The target is an HxlR-type helix-turn-helix domain-containing protein from Mycobacteriales, and the sequence used may cover only one domain. Its site spans helices and neighboring loops and mixes charged, polar and hydrophobic side chains. The binder is a nanobody, numbered sequentially along its chain. All structures and binding outcomes described here are computed, not measured.

Target sequence: MQAGAYIDSVSESSTLAYDVFAKKCPSRQVFEHVTGKWGALVLGTLGTGPQRFGEIRAQVEGISDRMLTQTLRTLCDDGLAVRATASPAHPDYQLTDAGQVVAVAVRTLIAAVEAAMERGAGG

Starting nanobody: QVQLVESGGSLVQPGGSLRLSCAASGRTFSNYAMGWFRQAPGKEREFVAAINSWTGSTNYADSAKGRFTLSRDNTKNTVYLQMNSLKPDDTAVYYCAARNKYTLRSGSDKADYWGQGTQVTVSS

Predicted structure:
């Protein structure tokens, strides 16, 4: 009965866990950044690997350079992405390990939204 | 910037098989949805098959379902279209296509990059 064990115990190392439902929890701001107007789409595109600014912009229709700059800065400040500066003229952006975990969930959400819309269109 | 080069087009008998390849260049191949379209003489270009860049799931035109299989090799930056049970109606120029989005679907999605095409002729 492997599946039941993770619910039956309280982890003492996680007694002060983050709570996105609490307005003052730092995780609430990260959640808002990830689910915001552009954060989800930028995270989704970065899930396939490192990309340059212009490559991200080309995938996210309608995002301005200002909005993409701000979105990438926010994701980096949140610890979800990093800017690699090995090539100063053309830096890559890539997900951290934490960012990759979040991006998988975001991609799942995007696919679910599209699947939901397809069910409605079939009517 | 992506460049697409198709290969494998040939003359083949009805009922035969053929495998098309599309080698892609560019630093972000894994980002692109990839697929195949075809254009027979005097007809409009039509969708054949595409593969999703996020999940690898495939979508086929009705005319291709059950006979064609699309696959993708990210280590070689190549997509393959295995075509079985070929019919004279499959005669066309086959174009590799890429879209800078995670999906490329029939009719509603526009490809951003196109190859030059490879001729497939099915004739006895």
């Amino acid at each position: 009965m492997q599946a039941g064990a993770y619910i039956d115990s309280v982890s003492e190392s996680s007694t002060l866990a983050y709570d996105v439902f609490a307005k003052k929890c730092p995780s609430r701001q990260v959640f808002e950044h990830v689910t915001g107007k552009w954060g989800a789409l930028v995270l989704g595109t970065l899930g396939t690997g490192p990309q340059r600014f212009g490559e991200i912009r080309a995938q996210v229709e309608g995002i301005s350079d200002r909005m993409l700059t701000q979105t990438l800065r926010t994701l980096c400040d949140d610890g979800l992405a990093v800017r690699a500066t090995a090539s100063p003229a053309h830096p890559d952006y890539q997900l951290t390990d934490a960012g990759q975990v979040v991006a998988v969930a975001v991609r799942t959400l995007i696919a679910a939204v599209e699947a939901a819309m397809e069910r409605g269109a079939g009517g | 910037q992506v460049q697409l080069v198709e290969s494998g087009g040939s003359l083949v008998q009805p009922g035969g098989s053929l495998r098309l390849s599309c080698a892609a260049s560019g630093r972000t191949f894994s980002n692109y949805a990839m697929g195949w379209f075809r254009q027979a003489p005097g007809k409009e270009r039509e969708f054949v098959a595409a593969i999703n860049s996020w999940t690898g799931s495939t979508n086929y035109a009705d005319s291709a379902k059950g006979r064609f299989t699309l696959s993708r090799d990210n280590t070689k930056n190549t997509v393959y279209l295995q075509m079985n049970s070929l019919k004279p109606d499959d005669t066309a120029v086959y174009y590799c296509a890429a879209r800078n989005k995670y999906t490329l679907r029939s009719g509603s999605d526009k490809a951003d990059y196109w190859g030059q095409g490879t001729q497939v002729t099915v004739s006895s």

On the target, G44, T45, T48, E55, A58, Q59, R107, I110 and E114 lie in helices, while P50, Q51, R52 and D92 lie in loops. The starting nanobody meets this surface with R27, T28, S30 and N31 of CDR1, W54 of CDR2, and N100, K101, Y102 and R105 of CDR3. Each round modifies the best design so far, initially this starting sequence.

Round 1 tests N100I in CDR3, where the asparagine rests against target Q59. The variant's predicted association is on par with that of the starting design, which is retained. I100 touches target A58 as well as Q59, but binder K101 loses its packing against target Q59 and E61. The gain and loss may offset each other.

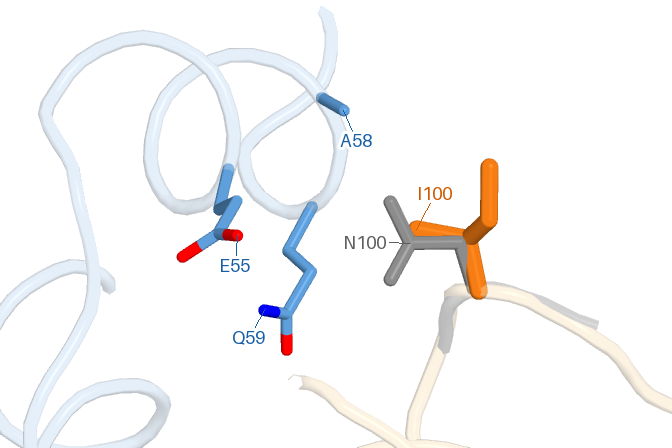
N100I near target E55, A58 and Q59, with the old side chain in gray, the new one in orange and target residues in blue. Only one of the repeated predictions is pictured each time, with dashes for its possible hydrogen bonds; the text follows the consensus of the predictions, so the two can differ.

Round 2 tests R27Y in CDR1. The arginine forms salt bridges with target E55 and D92 and lies against E55 and the like-charged R52. Predicted binding worsens sharply, and the substitution is dropped. The variant cannot be placed reliably on the target, plausibly because a neutral tyrosine cannot replace the charge pairing with the acidic residues.

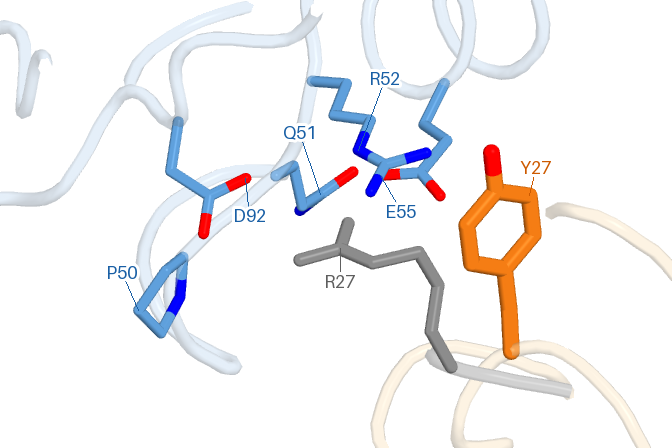
R27Y overlaid on the earlier design's pose, near target R52, E55 and D92.

Round 3 combines N31I/N100I. Binder N31 hydrogen-bonds to target T48 and Q51, and N100 contacts target Q59. The edited nanobody is expected to bind much less strongly and is not kept. No dependable pose emerges. Since N100I alone is neutral, the loss probably involves N31I in this particular sequence, either by itself or through the combination.

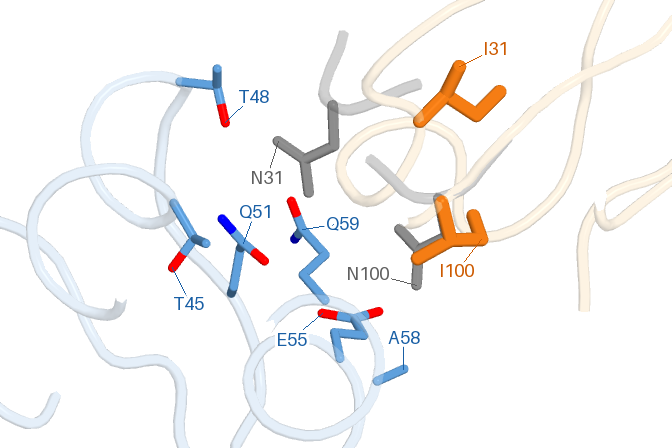
N31I/N100I overlaid on the earlier design's pose, near target T48, Q51, A58 and Q59.

Round 4 tests T28N/N100I, replacing side chains that touch target E55 and Q59, respectively. Modelled binding stays level, and the starting design remains in place. N28 hydrogen-bonds to target E55 and the backbone of P50, while I100 lies against A58. The amide appears compatible with this polar spot, although its bonds bring no evident net benefit here.

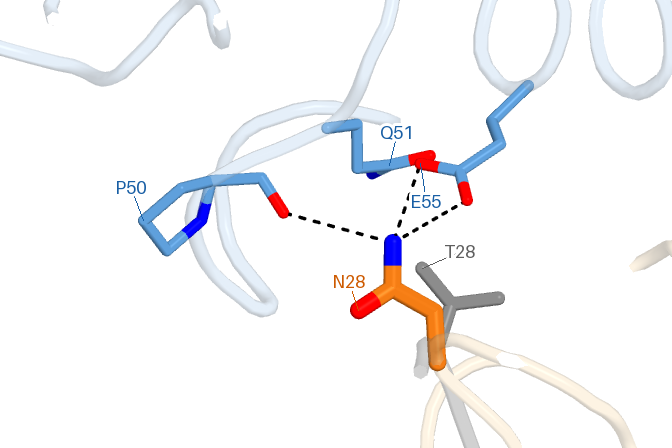
T28N beside target P50, Q51 and E55.

Round 5 tests R27S/Y102D. R27 pairs with target E55 and D92, while Y102 in CDR3 rests against target I110 and E114 and hydrogen-bonds to the latter. The variant is predicted to bind far less strongly and is discarded. Its pose is unresolved. Losing the CDR1 salt bridges and placing an acid near E114 could both contribute, but their effects are not separated.

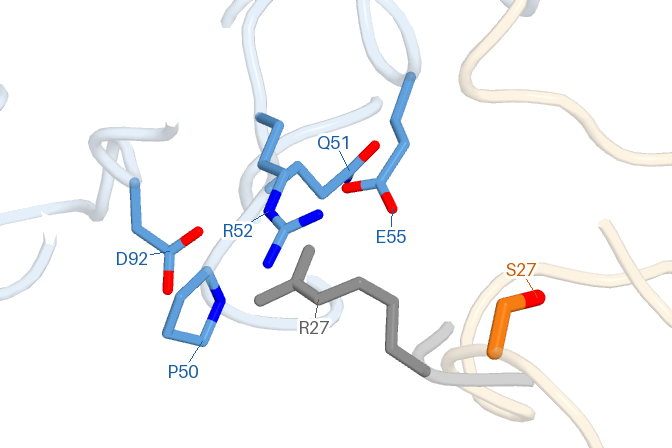
R27S overlaid on the earlier design's pose, near target R52, E55 and D92.

Round 6 tests R27Y/R105G, removing the arginine paired with target E55 and D92 and the CDR3 arginine paired with target E114. The result is a large loss of predicted affinity, so neither substitution is kept. The complex has no well-defined arrangement. R27Y alone has a similar effect, which leaves the contribution of R105G unknown.

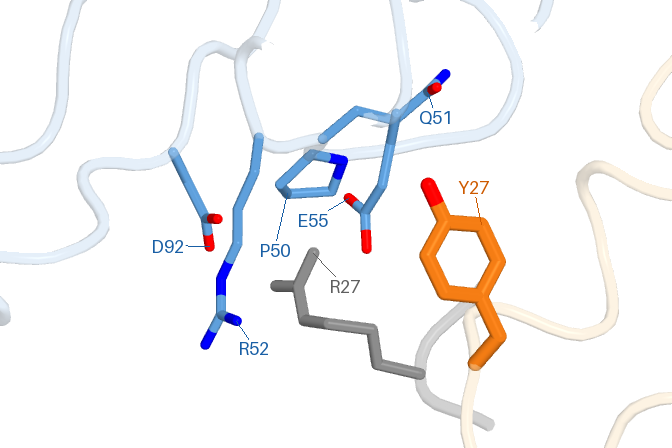
R27Y overlaid on the earlier design's pose, with target P50, Q51, R52, E55 and D92.

Round 7 tests R27S/T28Q at adjacent CDR1 positions that both contact target E55, with R27 also reaching R52 and D92. Computed association is disfavored relative to the starting design, which is retained. The placement of the new side chains is uncertain. Loss of the arginine's charge is a plausible cause, but T28Q cannot be judged separately.

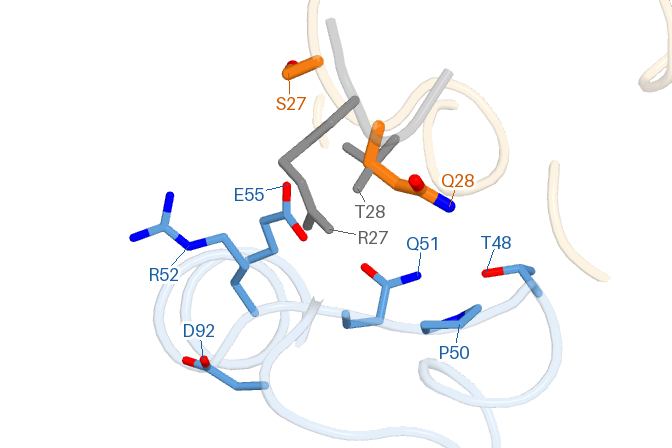
R27S/T28Q near target P50, R52, E55 and D92.

Round 8 tests R105H alone, at the CDR3 arginine that forms a salt bridge with target E114. Predicted binding holds, and the best design so far is unchanged. H105 makes no persistent contact with the target, while binder N100 gains a hydrogen bond to the backbone of target A58. This salt bridge therefore seems dispensable, or at least easily compensated.

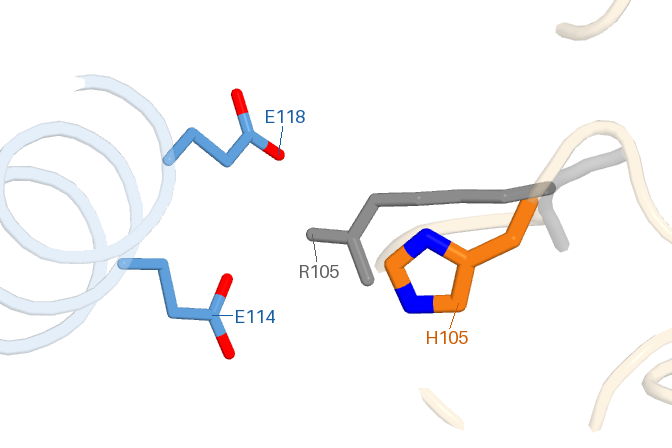
R105H near target E114 and E118.

Round 9 tests N31I/Y102I. N31 hydrogen-bonds to target T48 and Q51, while Y102 touches target I110 and hydrogen-bonds to E114. This nanobody is expected to bind much more weakly and is set aside. No reliable pose is obtained. Isoleucine at 102 offers no polar partner for E114, which may matter, but the loss cannot be assigned to either substitution.

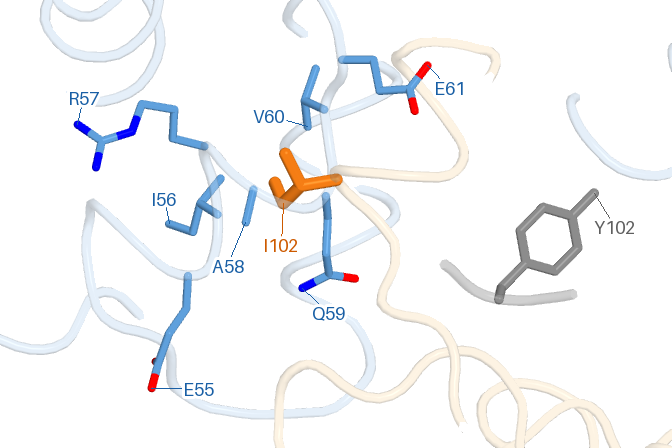
Y102I overlaid on the earlier design's pose, with target residues E55 through E61.

Round 10 tests T28N/Y102R, replacing the threonine against target E55 and the tyrosine against target I110 and E114. Modelled binding rises, and both substitutions are carried forward. N28 hydrogen-bonds to the backbone of target P50, and R102 forms a salt bridge with E114. Binder N100 gains hydrogen bonds to target Q59 and the E55 backbone, while R27 loses packing against E55 and K101 against Q59. The new charge pair is a plausible contributor, though this round tests only the combination.

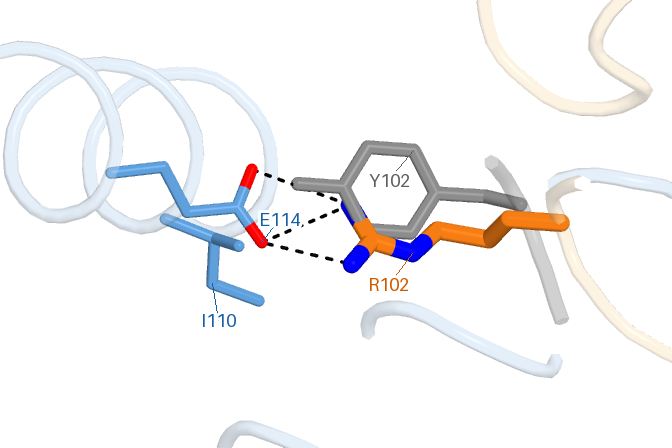
Y102R beside target I110 and E114.

Round 11 introduces N31I into the T28N/Y102R design. Here N31 hydrogen-bonds to target T48 and the P50 backbone and touches Q51. The variant is predicted to bind far more strongly and becomes the best design so far. I31 nestles against target T48, Q51 and E55. Binder N28 gains packing and a hydrogen bond with E55, and K101 regains contact with Q59, while N100 loses its bond to the E55 backbone.

The branched side chain probably fits against the nonpolar portions of these polar residues. The contrast with rounds 3 and 9 suggests that this benefit depends on the surrounding binder sequence, perhaps on N28 or R102 holding the loops in place.

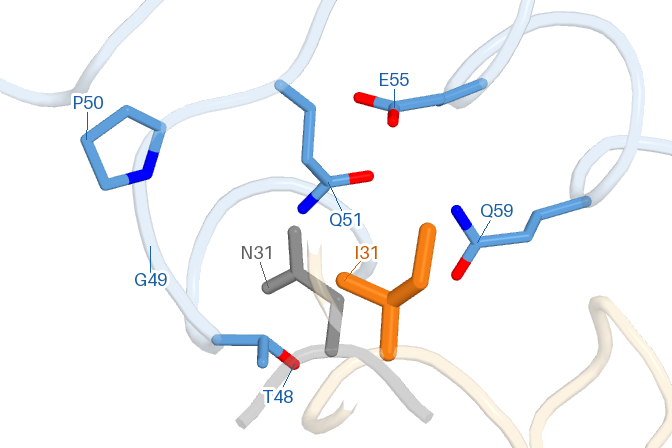
N31I among target T48, P50, Q51 and E55.

Round 12 tests W54G in CDR2, where the tryptophan lies against target G44, R107 and I110. Predicted affinity falls steeply, and W54 is retained. The variant has no trustworthy pose. A broad ring can sit close to a helix at a glycine and cover neighboring side chains, so removing it probably eliminates an important anchor.

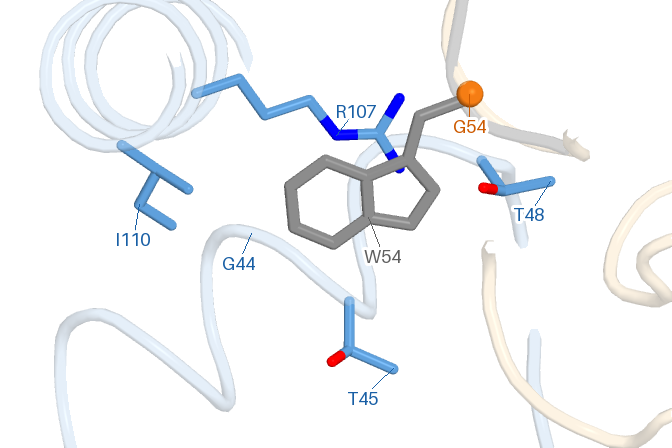
W54G overlaid on the earlier design's pose, near target G44, R107 and I110.

Round 13 tests I31S, replacing the isoleucine set against target T48, Q51 and E55. Predicted association is less favorable than for the best design so far, so I31 stays. S31 only grazes target T48, Q51 and Q59. Binder S30 gains a hydrogen bond to the T48 backbone, but N28 loses its packing against E55. Serine is probably too small to fill the space that isoleucine occupies.

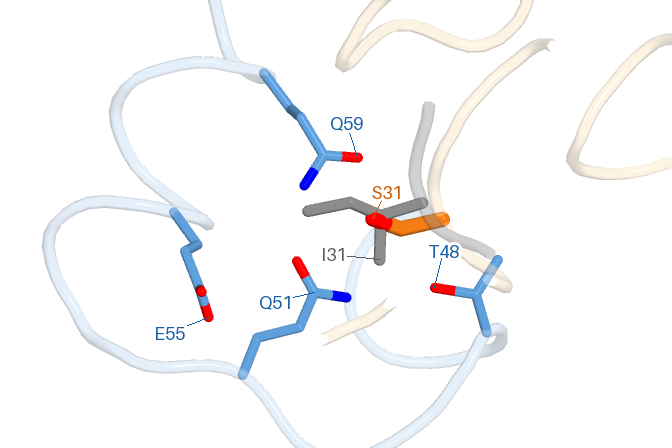
I31S near target T48, Q51, E55 and Q59.

Round 14 tests R102E at the CDR3 arginine paired with target E114. Computed binding worsens greatly, and the substitution is rejected. The pose becomes uncertain. Reversing the charge probably turns attraction to E114 into repulsion, consistent with the result for the Y102D-containing variant.

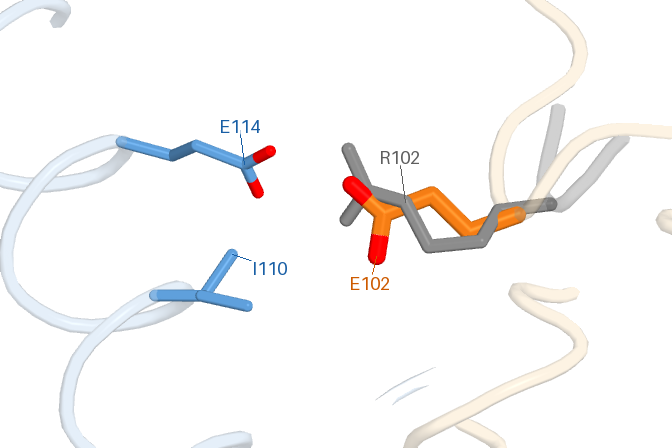
R102E near target I110 and E114.

Round 15 tests R27N at the arginine that bridges target E55 and D92 beside R52. The edited binder is expected to bind less strongly, so R27 is kept. N27 maintains no contact with the target. Asparagine can form hydrogen bonds, but it apparently lacks the reach and charge needed here.

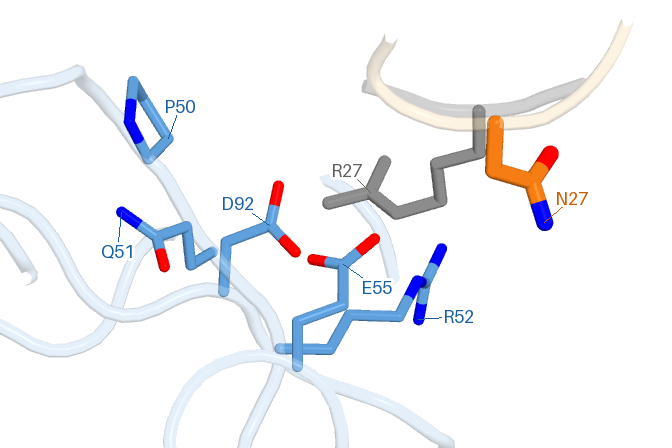
R27N near target R52, E55 and D92.

Round 16 introduces N100I into the T28N/N31I/Y102R design, where N100 touches target A58 and Q59 and hydrogen-bonds to Q59. Predicted binding goes up, and the substitution is carried forward. I100 gives up the hydrogen bond but lies against target E55, A58 and Q59. Broader nonpolar contact along this helix probably outweighs the lost bond. The same substitution is neutral in round 1, where it does not reach E55, so its value also appears to depend on context.

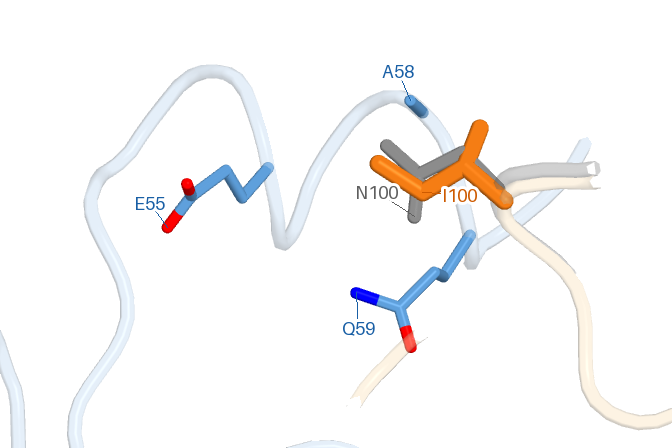
N100I against target E55, A58 and Q59.

Round 17 tests R102Y, restoring the original tyrosine in place of the arginine paired with target E114. The variant is predicted to bind less strongly, and R102 stays. Y102 touches and hydrogen-bonds to E114, while binder K101 trades a hydrogen bond to the target A58 backbone for a salt bridge with E61. This reversion isolates the benefit of R102 and suggests that E114 is better matched by a positive charge than by a neutral donor.

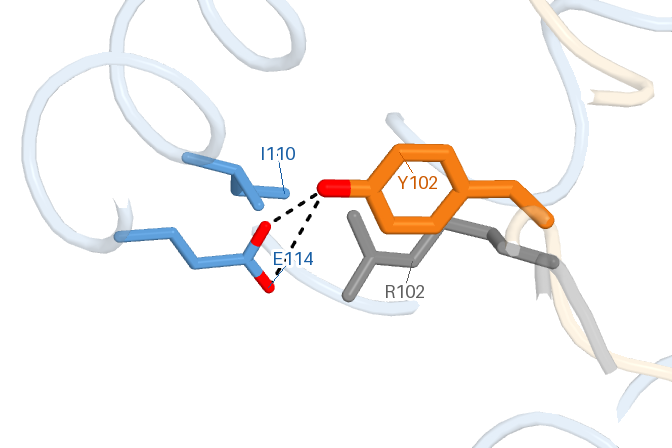
R102Y beside target I110 and E114.

Round 18 tests R27Y in the current design, where R27 lies against target R52 and pairs with E55 and D92. Predicted affinity decreases, and the substitution is not adopted. Y27 rests against R52 and E55 and hydrogen-bonds to D92. These contacts apparently do not make up for the salt bridges, even though tyrosine removes the like-charge approach to R52.

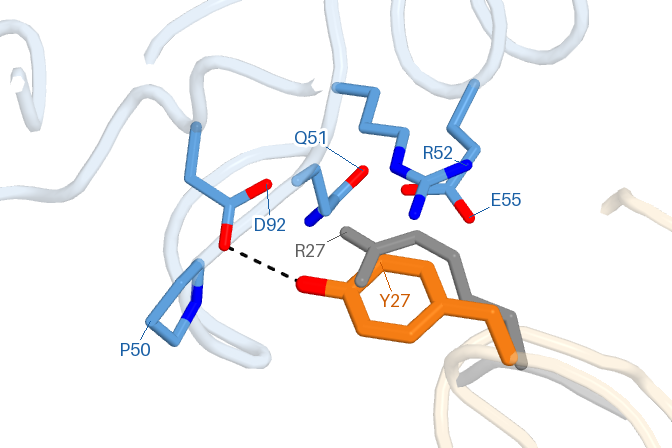
R27Y among target R52, E55 and D92.

The best design overall carries T28N/N31I/N100I/Y102R. It is predicted to bind far more strongly than the starting nanobody, and its interface is modelled with confidence.

Final nanobody: QVQLVESGGSLVQPGGSLRLSCAASGRNFSIYAMGWFRQAPGKEREFVAAINSWTGSTNYADSAKGRFTLSRDNTKNTVYLQMNSLKPDDTAVYYCAARIKRTLRSGSDKADYWGQGTQVTVSS

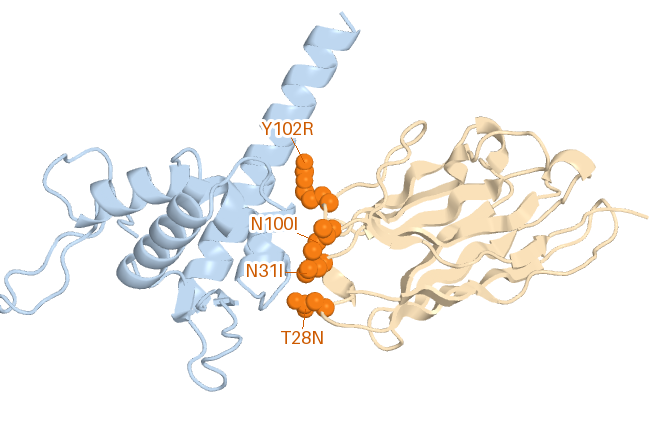
The final complex, with the target in pale blue, the binder in pale orange and side chains that differ from the start as orange spheres.

The predictions favor a binder that meets this target's acidic residues with long, positive side chains: R27 for target E55 and D92, and R102 for target E114. The salt bridge from binder R105 appears to matter much less. They also favor a large aromatic at binder position 54, where tryptophan covers target G44, T45, R107 and I110.

With these anchors present, the predictions favor branched hydrophobic side chains at binder position 31, against target T48, Q51 and E55, and at position 100, against E55, A58 and Q59. Neither isoleucine shows a benefit in designs lacking T28N/Y102R. Binder N28 hydrogen-bonds to target E55 and the P50 backbone, although its own benefit is not established, and K101 contacts Q59 and the A58 backbone. The choices to avoid, according to the predictions, are neutral replacements at position 27, an acid at 102, and loss of bulk at 31 or 54.